The target was prophage P2b protein 6 from Lactobacillaceae.

Target sequence: MDIEDLRGEVIKTLGLHEALSDIVDSLSDSLEENKQNSSMVQYNLKREIRPLSSLTWAINNELIKIADATDELTIKCARAGDKK

Starting binder sequence: DDDDDDDDEQARILRYLKAGADELAASVARTFRRLLLIIAAVFDEDEDDIEEEIDEAYQENPNPAALAPRLFEILMDLLDEVDDDDDDDDDDD

The predicted pose of the binder on its target:
Amino acid sequence: MDIEDLRGEVIKTLGLHEALSDIVDSLSDSLEENKQNSSMVQYNLKREIRPLSSLTWAINNELIKIADATDELTIKCARAGDKK
Amino acid sequence: DDDDDDDDEQARILRYLKAGADELAASVARTFRRLLLIIAAVFDEDEDDIEEEIDEAYQENPNPAALAPRLFEILMDLLDEVDDDDDDDDDDD
């Protein structure tokens, strides 16, 4: 994976995180509006479990890829700069 | 003013991209934390235990790139627990 591919993975992950954040914001709003009606919030949250699980898994996989690629490219850049 | 440590344009681009990736990982970690706390509140889980696990994750993983995967594991365990409620599969009756 090169720097251009790494940028692509970061952009992809930004999009996935935005989707997750939208769901979390919606759940947070539901909780704030219905604190005394936890059964309704529980029901809404249970309906979102599959999307939440899929998004969190995809994001975690992408972050691992990004971290691994960043470490590899950092080593390459360090070795290139080793020659003074 | 000199030929400092900026030997390669690729190294500079990588540094900016790494900084952006670190910020993304920190944002992801905050979102995972928010979701953990919402689930704990909604299902009346032991919020103190969950907050302690989060604090330990932050202490052990000050690097956002390592922190987010750690919070992910806690989150997936909790999601599995609330999804695995034995009496939950009654979409309609």
């Amino acid at each position: 994976m090169d720097i251009e591919d790494l940028r692509g993975e970061v952009i992809k992950t930004l999009g996935l995180h935005e989707a997750l954040s939208d769901i979390v914001d919606s759940l947070s709003d539901s909780l704030e509006e219905n604190k005394q009606n936890s059964s309704m919030v529980q029901y809404n949250l249970k309906r979102e479990i599959r999307p939440l699980s899929s998004l969190t898994w995809a994001i975690n996989n992408e972050l691992i890829k990004i971290a691994d690629a960043t470490d590899e490219l950092t080593i390459k850049c360090a070795r290139a700069g080793d020659k003074k | 003013d000199d030929d400092d440590d900026d030997d390669d344009e690729q190294a500079r681009i990588l540094r900016y991209l790494k900084a952006g990736a670190d910020e993304l990982a920190a944002s992801v970690a905050r979102t995972f934390r928010r979701l953990l706390l919402i689930i704990a509140a909604v299902f009346d889980e032991d919020e103190d235990d969950i907050e302690e696990e989060i604090d330990e994750a932050y202490q052990e993983n000050p690097n956002p790139a390592a922190l987010a995967p750690r919070l992910f594991e806690i989150l997936m365990d909790l999601l599995d627990e609330v999804d695995d409620d034995d009496d939950d599969d009654d979409d309609d009756d």

All structures and binding effects described here were predicted by computation, not measured.

## Design 1

D7P/V42L left predicted binding about the same as that of the parent, the best design so far. Binder L42 kept the valine's contacts with target V41 and Q42 but lost L45, and P7 made no lasting contact. The starting binder remained the parent.

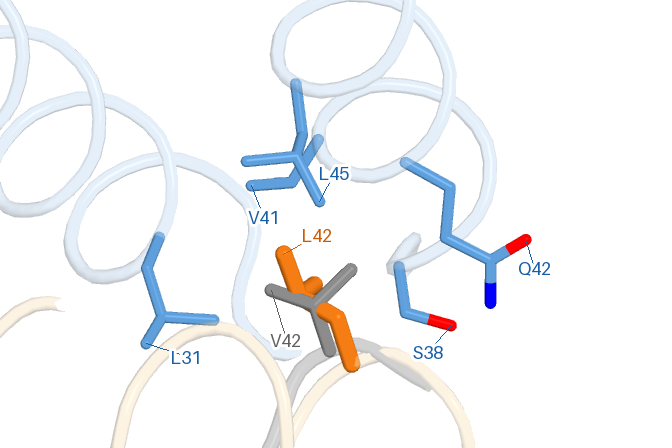
V42L beside target V41, Q42 and L45, with the old side chain gray, the new one orange and target residues blue. These views use one predicted model apiece and draw its polar contacts as dashes; only those that persist from model to model count as bonds in the text.

## Design 2

L14H/T31V/L35V/F72Q was predicted to bind much more weakly. Histidine gave up the leucine's packing against target L73, T74 and C77. Valine at 31, lacking a hydroxyl, lost the hydrogen bond to target H17, while the shorter V35 no longer reached target L52, and Q72 lost target W57. These scattered losses probably added up.

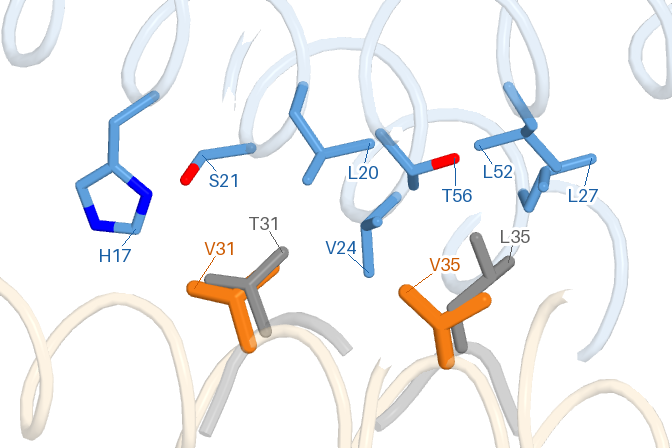
T31V and L35V near target H17, L20, V24 and L52.

## Design 3

The predicted effect of A25G/I39E/V42A/F72W was negative. Binder A42 lost side-chain packing with target Q42 and L45, and W72 shifted from target W57 and N60 toward L52 and S53. E39 placed a charge against nonpolar target L45, and glycine may have destabilized the first helix.

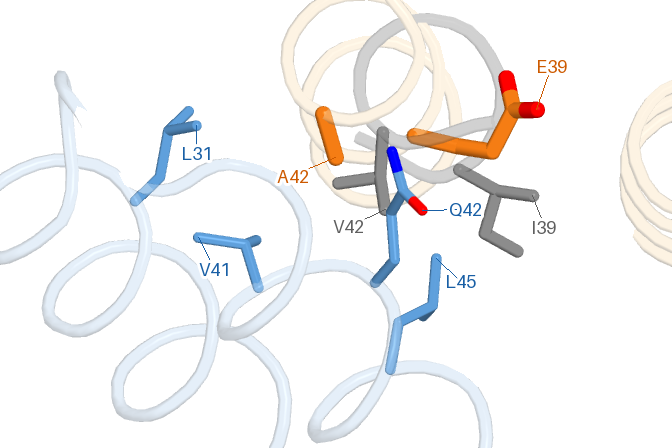
V42A and I39E with target V41, Q42 and L45.

## Design 4

With L14Y/F32M, the binder was predicted to bind more weakly. Tyrosine reached target I3 but lost T74 and C77, while methionine lost the phenylalanine's contacts with target L20 and T56. A flexible chain may have filled that site less well than a ring.

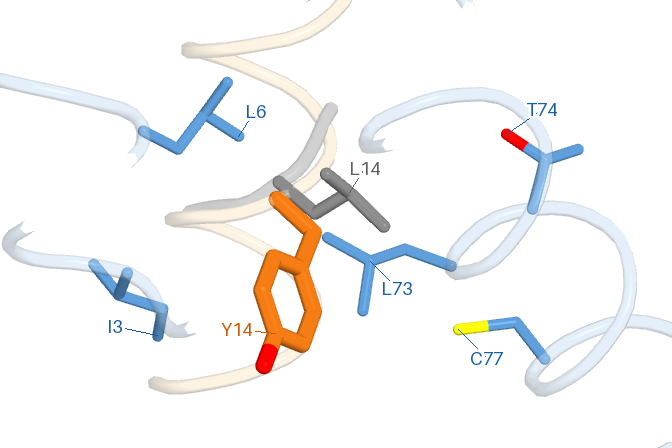
L14Y among target I3, L73, T74 and C77.

## Design 5

F32Y/A65Y/P69V/M76L was predicted to bind more tightly and became the parent. Binder Y32 preserved the ring's contacts with target L20 and T56. Y65 lay against target L63, I66 and A67, which alanine had hardly engaged, and L76 met target W57. V69 stayed marginal, although replacing proline may have steadied the third helix. No edit could be credited alone.

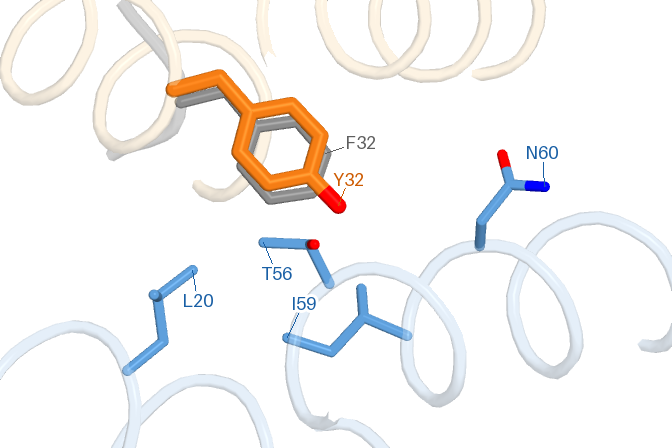
F32Y next to target L20, T56, I59 and N60.

## Design 6

L14M/V28Y/Y32T/F43E had a negative predicted effect. Binder M14 broadened its contacts, and Y28 formed hydrogen bonds to target N60 and the T56 backbone. However, T32 lost target L20 and T56, and E43 largely withdrew from target Q42, L45 and K46. Removing those rings probably outweighed the gains.

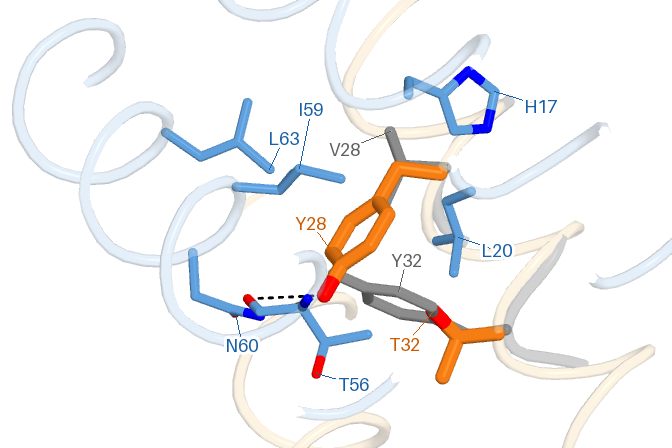
V28Y and Y32T around target H17, L20, T56 and N60.

## Design 7

Weaker binding was predicted for D1W/Q10I/I13V/L14H. Binder W1 made no lasting contact, and I10 lost target I3, which V13 and H14 picked up. H14 kept target L73 but lost T74, suggesting that polar histidine was a poor substitute for leucine in this largely nonpolar patch.

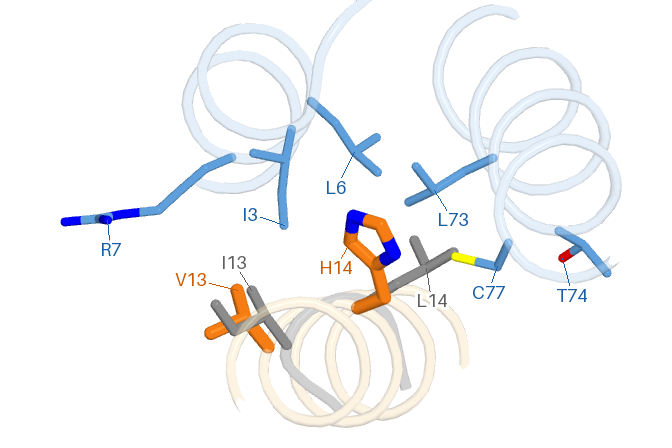
L14H and I13V near target I3, L73 and T74.

## Design 8

E47I/Y65A made little difference to predicted binding, and the parent was retained. Binder position 47 was away from the interface with either residue. Alanine at 65 lost target L63, I66 and A67, so the tyrosine's contacts appeared dispensable.

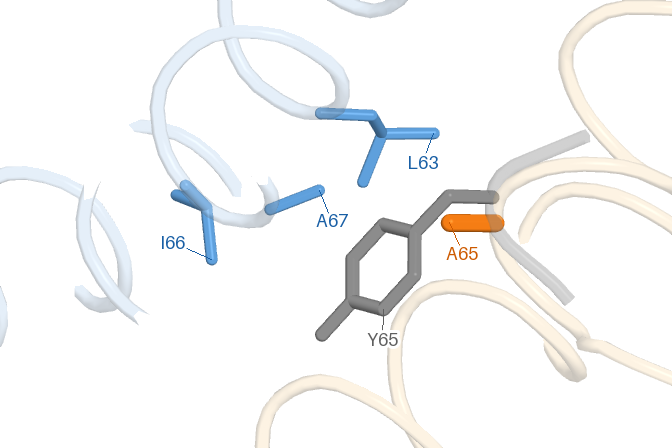
Y65A opposite target L63, I66 and A67.

## Design 9

D2N/V28A/I38T/L75S was predicted to bind more weakly. Binder N2 lost a salt bridge to target K84, A28 only grazed target H17, I59 and L63, and S75 lost target T56. T38 gained a hydrogen bond to target S28, which apparently did not repay the lost hydrophobic bulk.

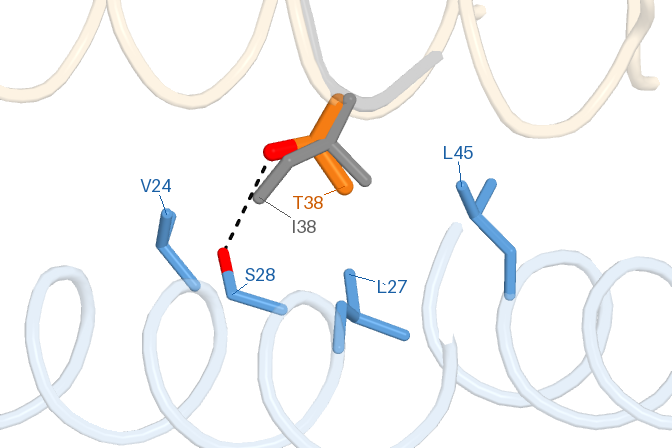
I38T beside target L27 and S28.

## Design 10

For D2Q/Y65W/L75M/D84G, the predicted effect was negative. Tryptophan covered the same target residues as tyrosine, but M75 lost target T56. Removing the binder's acidic groups at 2 and 84 broke salt bridges to target K84 and K46, respectively. These losses were likelier causes than the ring swap.

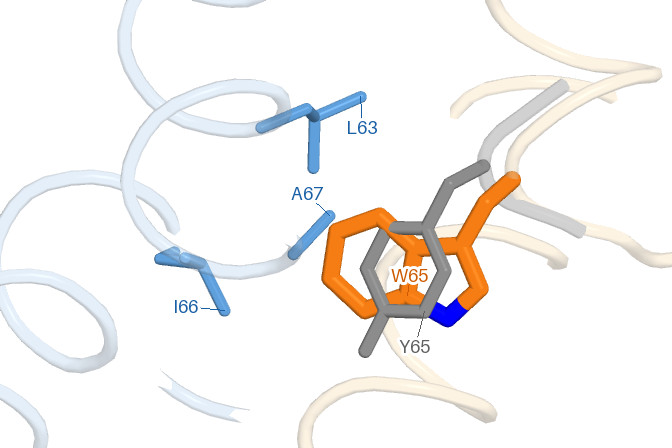
Y65W against target L63, I66 and A67.

## Design 11

L17F/Y65D/V69I/D83Y weakened predicted binding. Binder F17 kept target L6 and R7 but lost V10, Y83 lost target I49, and I69 remained peripheral. D65 shed most of the tyrosine's contacts. Since alanine had been tolerated there, the cost may have come from the new charge or the other edits.

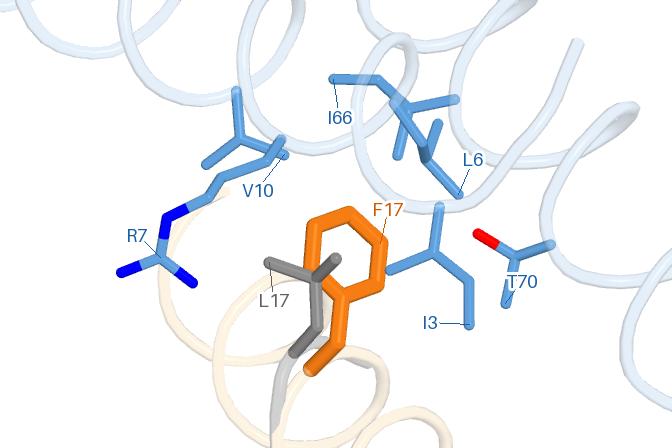
L17F among target L6, R7 and V10.

## Design 12

D7P/F72G was predicted to bind more tightly and was carried forward as the parent. Binder P7 met target A80, while G72 gave up the ring's packing against target T56, W57 and N60. Binder Y32 now formed hydrogen bonds to target N60 and the T56 backbone, and the backbone of binder V69 also bonded to N60.

Removing the ring may have made room for these bonds. D7P had brought no gain alongside V42L in design 1, which pointed toward F72G without isolating it.

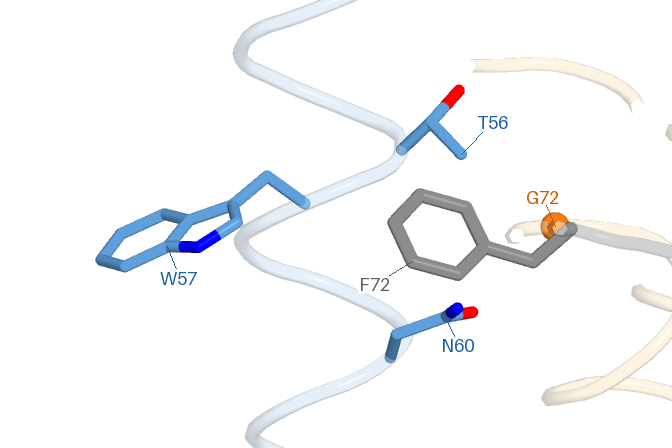
F72G facing target T56, W57 and N60.

## Design 13

The K18E/L24V/R34Y/L79P binder was predicted to bind more weakly. E18 still touched target T70, but the shorter V24 lost target H17. Y34 traded a salt bridge with target D25 for a hydrogen bond to S28. P79 lost target L52 and S53 and may have distorted the third helix.

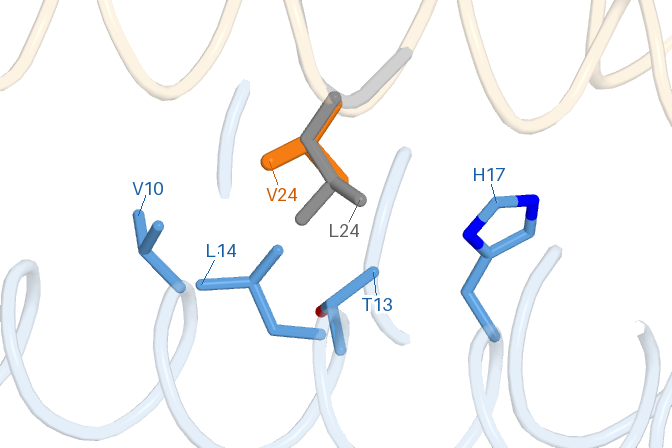
L24V alongside target T13, L14 and H17.

## Design 14

Predicted binding was essentially unchanged by S27R/E56R, so the parent stayed. Binder R27, like the serine, only brushed target H17, and position 56 remained outside the interface. Neither arginine found an acidic partner on the target.

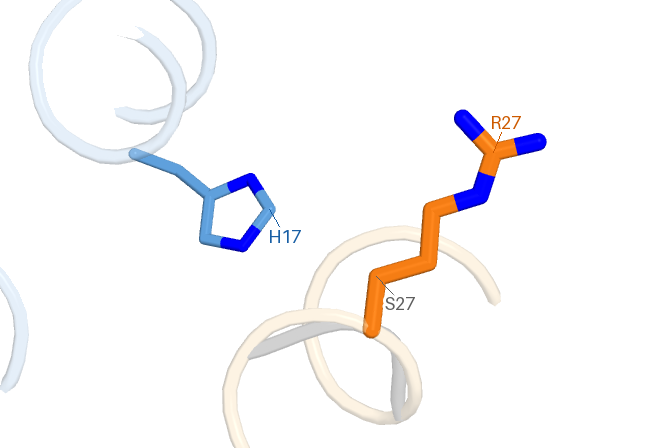
S27R near target H17.

## Design 15

D2F/D83E had a neutral predicted effect and was not kept. Binder position 2 made no lasting contact before or after. The longer E83 kept target I49 and added a salt bridge to R50, perhaps too exposed to solvent to contribute much.

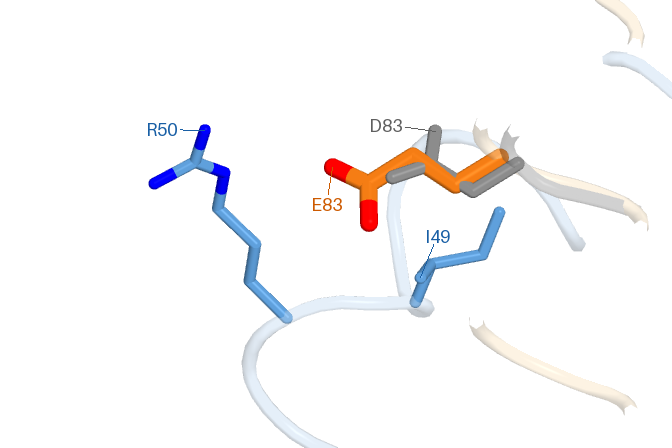
D83E with target I49 and R50.

## Design 16

P7K/K18I/L35M/Y65A was predicted to bind about as tightly as the parent, which was retained. Binder M35 kept target V24 and L52 and added L27 and L45, while I18 preserved the contact with target T70. K7 and A65 lost their contacts. Either these changes offset one another or each mattered little.

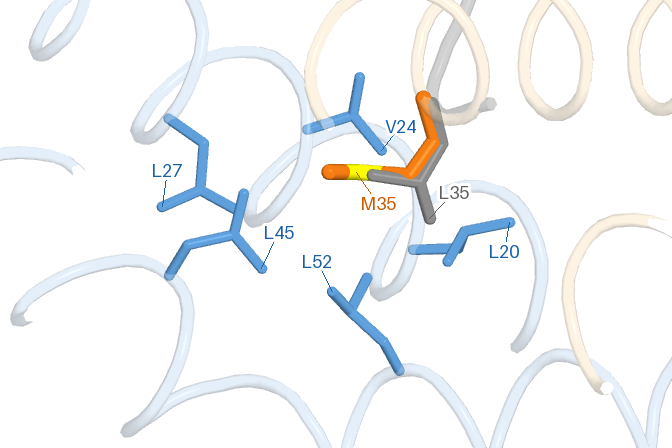
L35M among target V24, L27, L45 and L52.

## Design 17

The predicted effect of P7A/D8L/Y32E/F43A was strongly negative. Binder E32 lost target L20 and the hydrogen bonds to T56 and N60, and A43 lost target Q42, L45 and K46. L8 gave up a salt bridge to target K84, and A7 lost target A80. As in design 6, removing both rings was the likeliest cause.

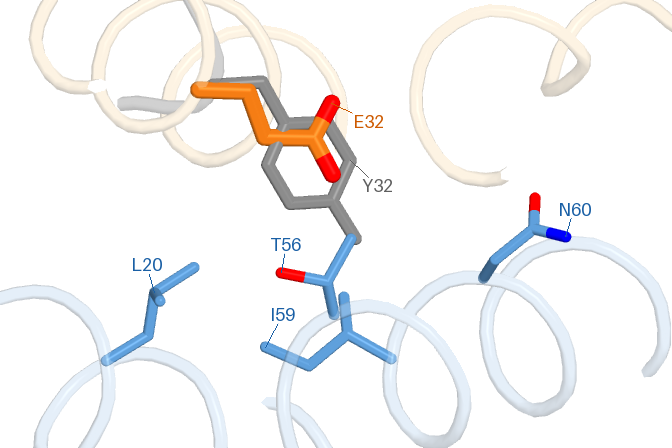
Y32E near target L20, T56 and N60.

## Design 18

S27K/L35K/I38N/L75I was predicted to bind far more weakly, despite added contacts. Binder K35 formed hydrogen bonds to target T56 and the L52 backbone, and N38 to target S28. K27 met target H17, and I75 kept target T56. However, K35 put a charge among target L20, V24 and L52, where shedding water was probably costly, and N38 removed nonpolar packing.

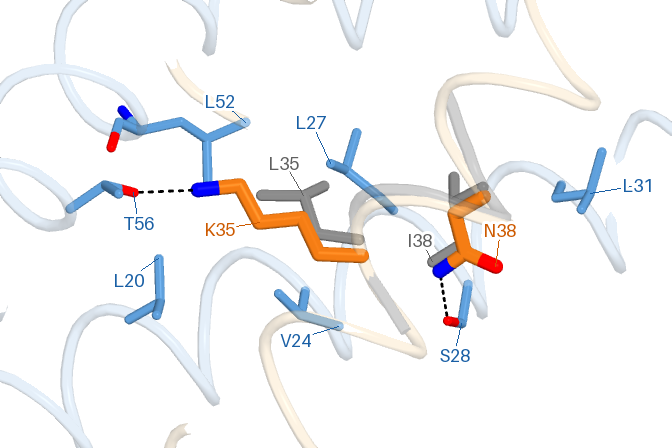
L35K and I38N amid target L20, V24, S28, L52 and T56.

## The resulting binder

Design 12 was the best overall, carrying D7P/F32Y/A65Y/P69V/F72G/M76L. It was predicted to bind more tightly than the starting binder, with a confidently modelled interface.

Final sequence: DDDDDDPDEQARILRYLKAGADELAASVARTYRRLLLIIAAVFDEDEDDIEEEIDEAYQENPNPYALAVRLGEILLDLLDEVDDDDDDDDDDD

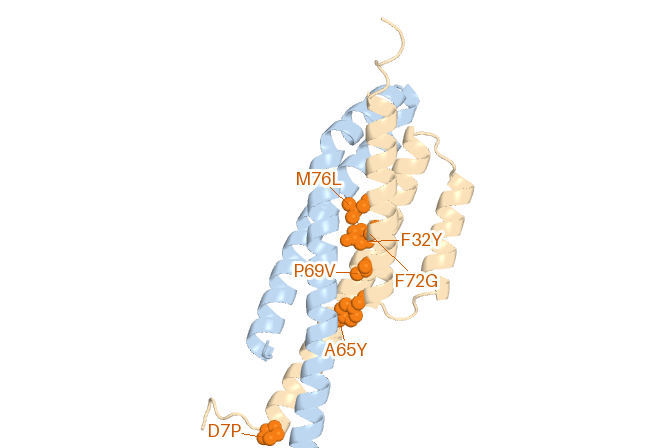
The final complex, with the target pale blue, the binder pale orange and side chains that differ from the start as orange spheres.

## What the target wanted

The predictions favored a largely hydrophobic face along the binder's first helix, though combined edits left individual contributions uncertain. That face included leucines at 14, 17 and 24, valine at 28, leucine or methionine at 35, isoleucine at 38 and phenylalanine at 43. Position 32 suited an aromatic ring against target L20 and T56, with tyrosine also able to bond to N60.

On the third helix, the predictions favored leucines at 75, 76 and 79, along target I49 to W57, and glycine at 72 in the presence of Y32. The best design also kept binder T31 hydrogen-bonded to target H17 and R34 paired with target D25. Y65 appeared optional.

The changes to avoid were those accompanying the largest predicted losses: charge at 32 or 35, removal of the rings at 32 and 43, and smaller or more polar replacements for the first helix's hydrophobic residues. Extra hydrogen bonds did not rescue designs that gave up nonpolar packing.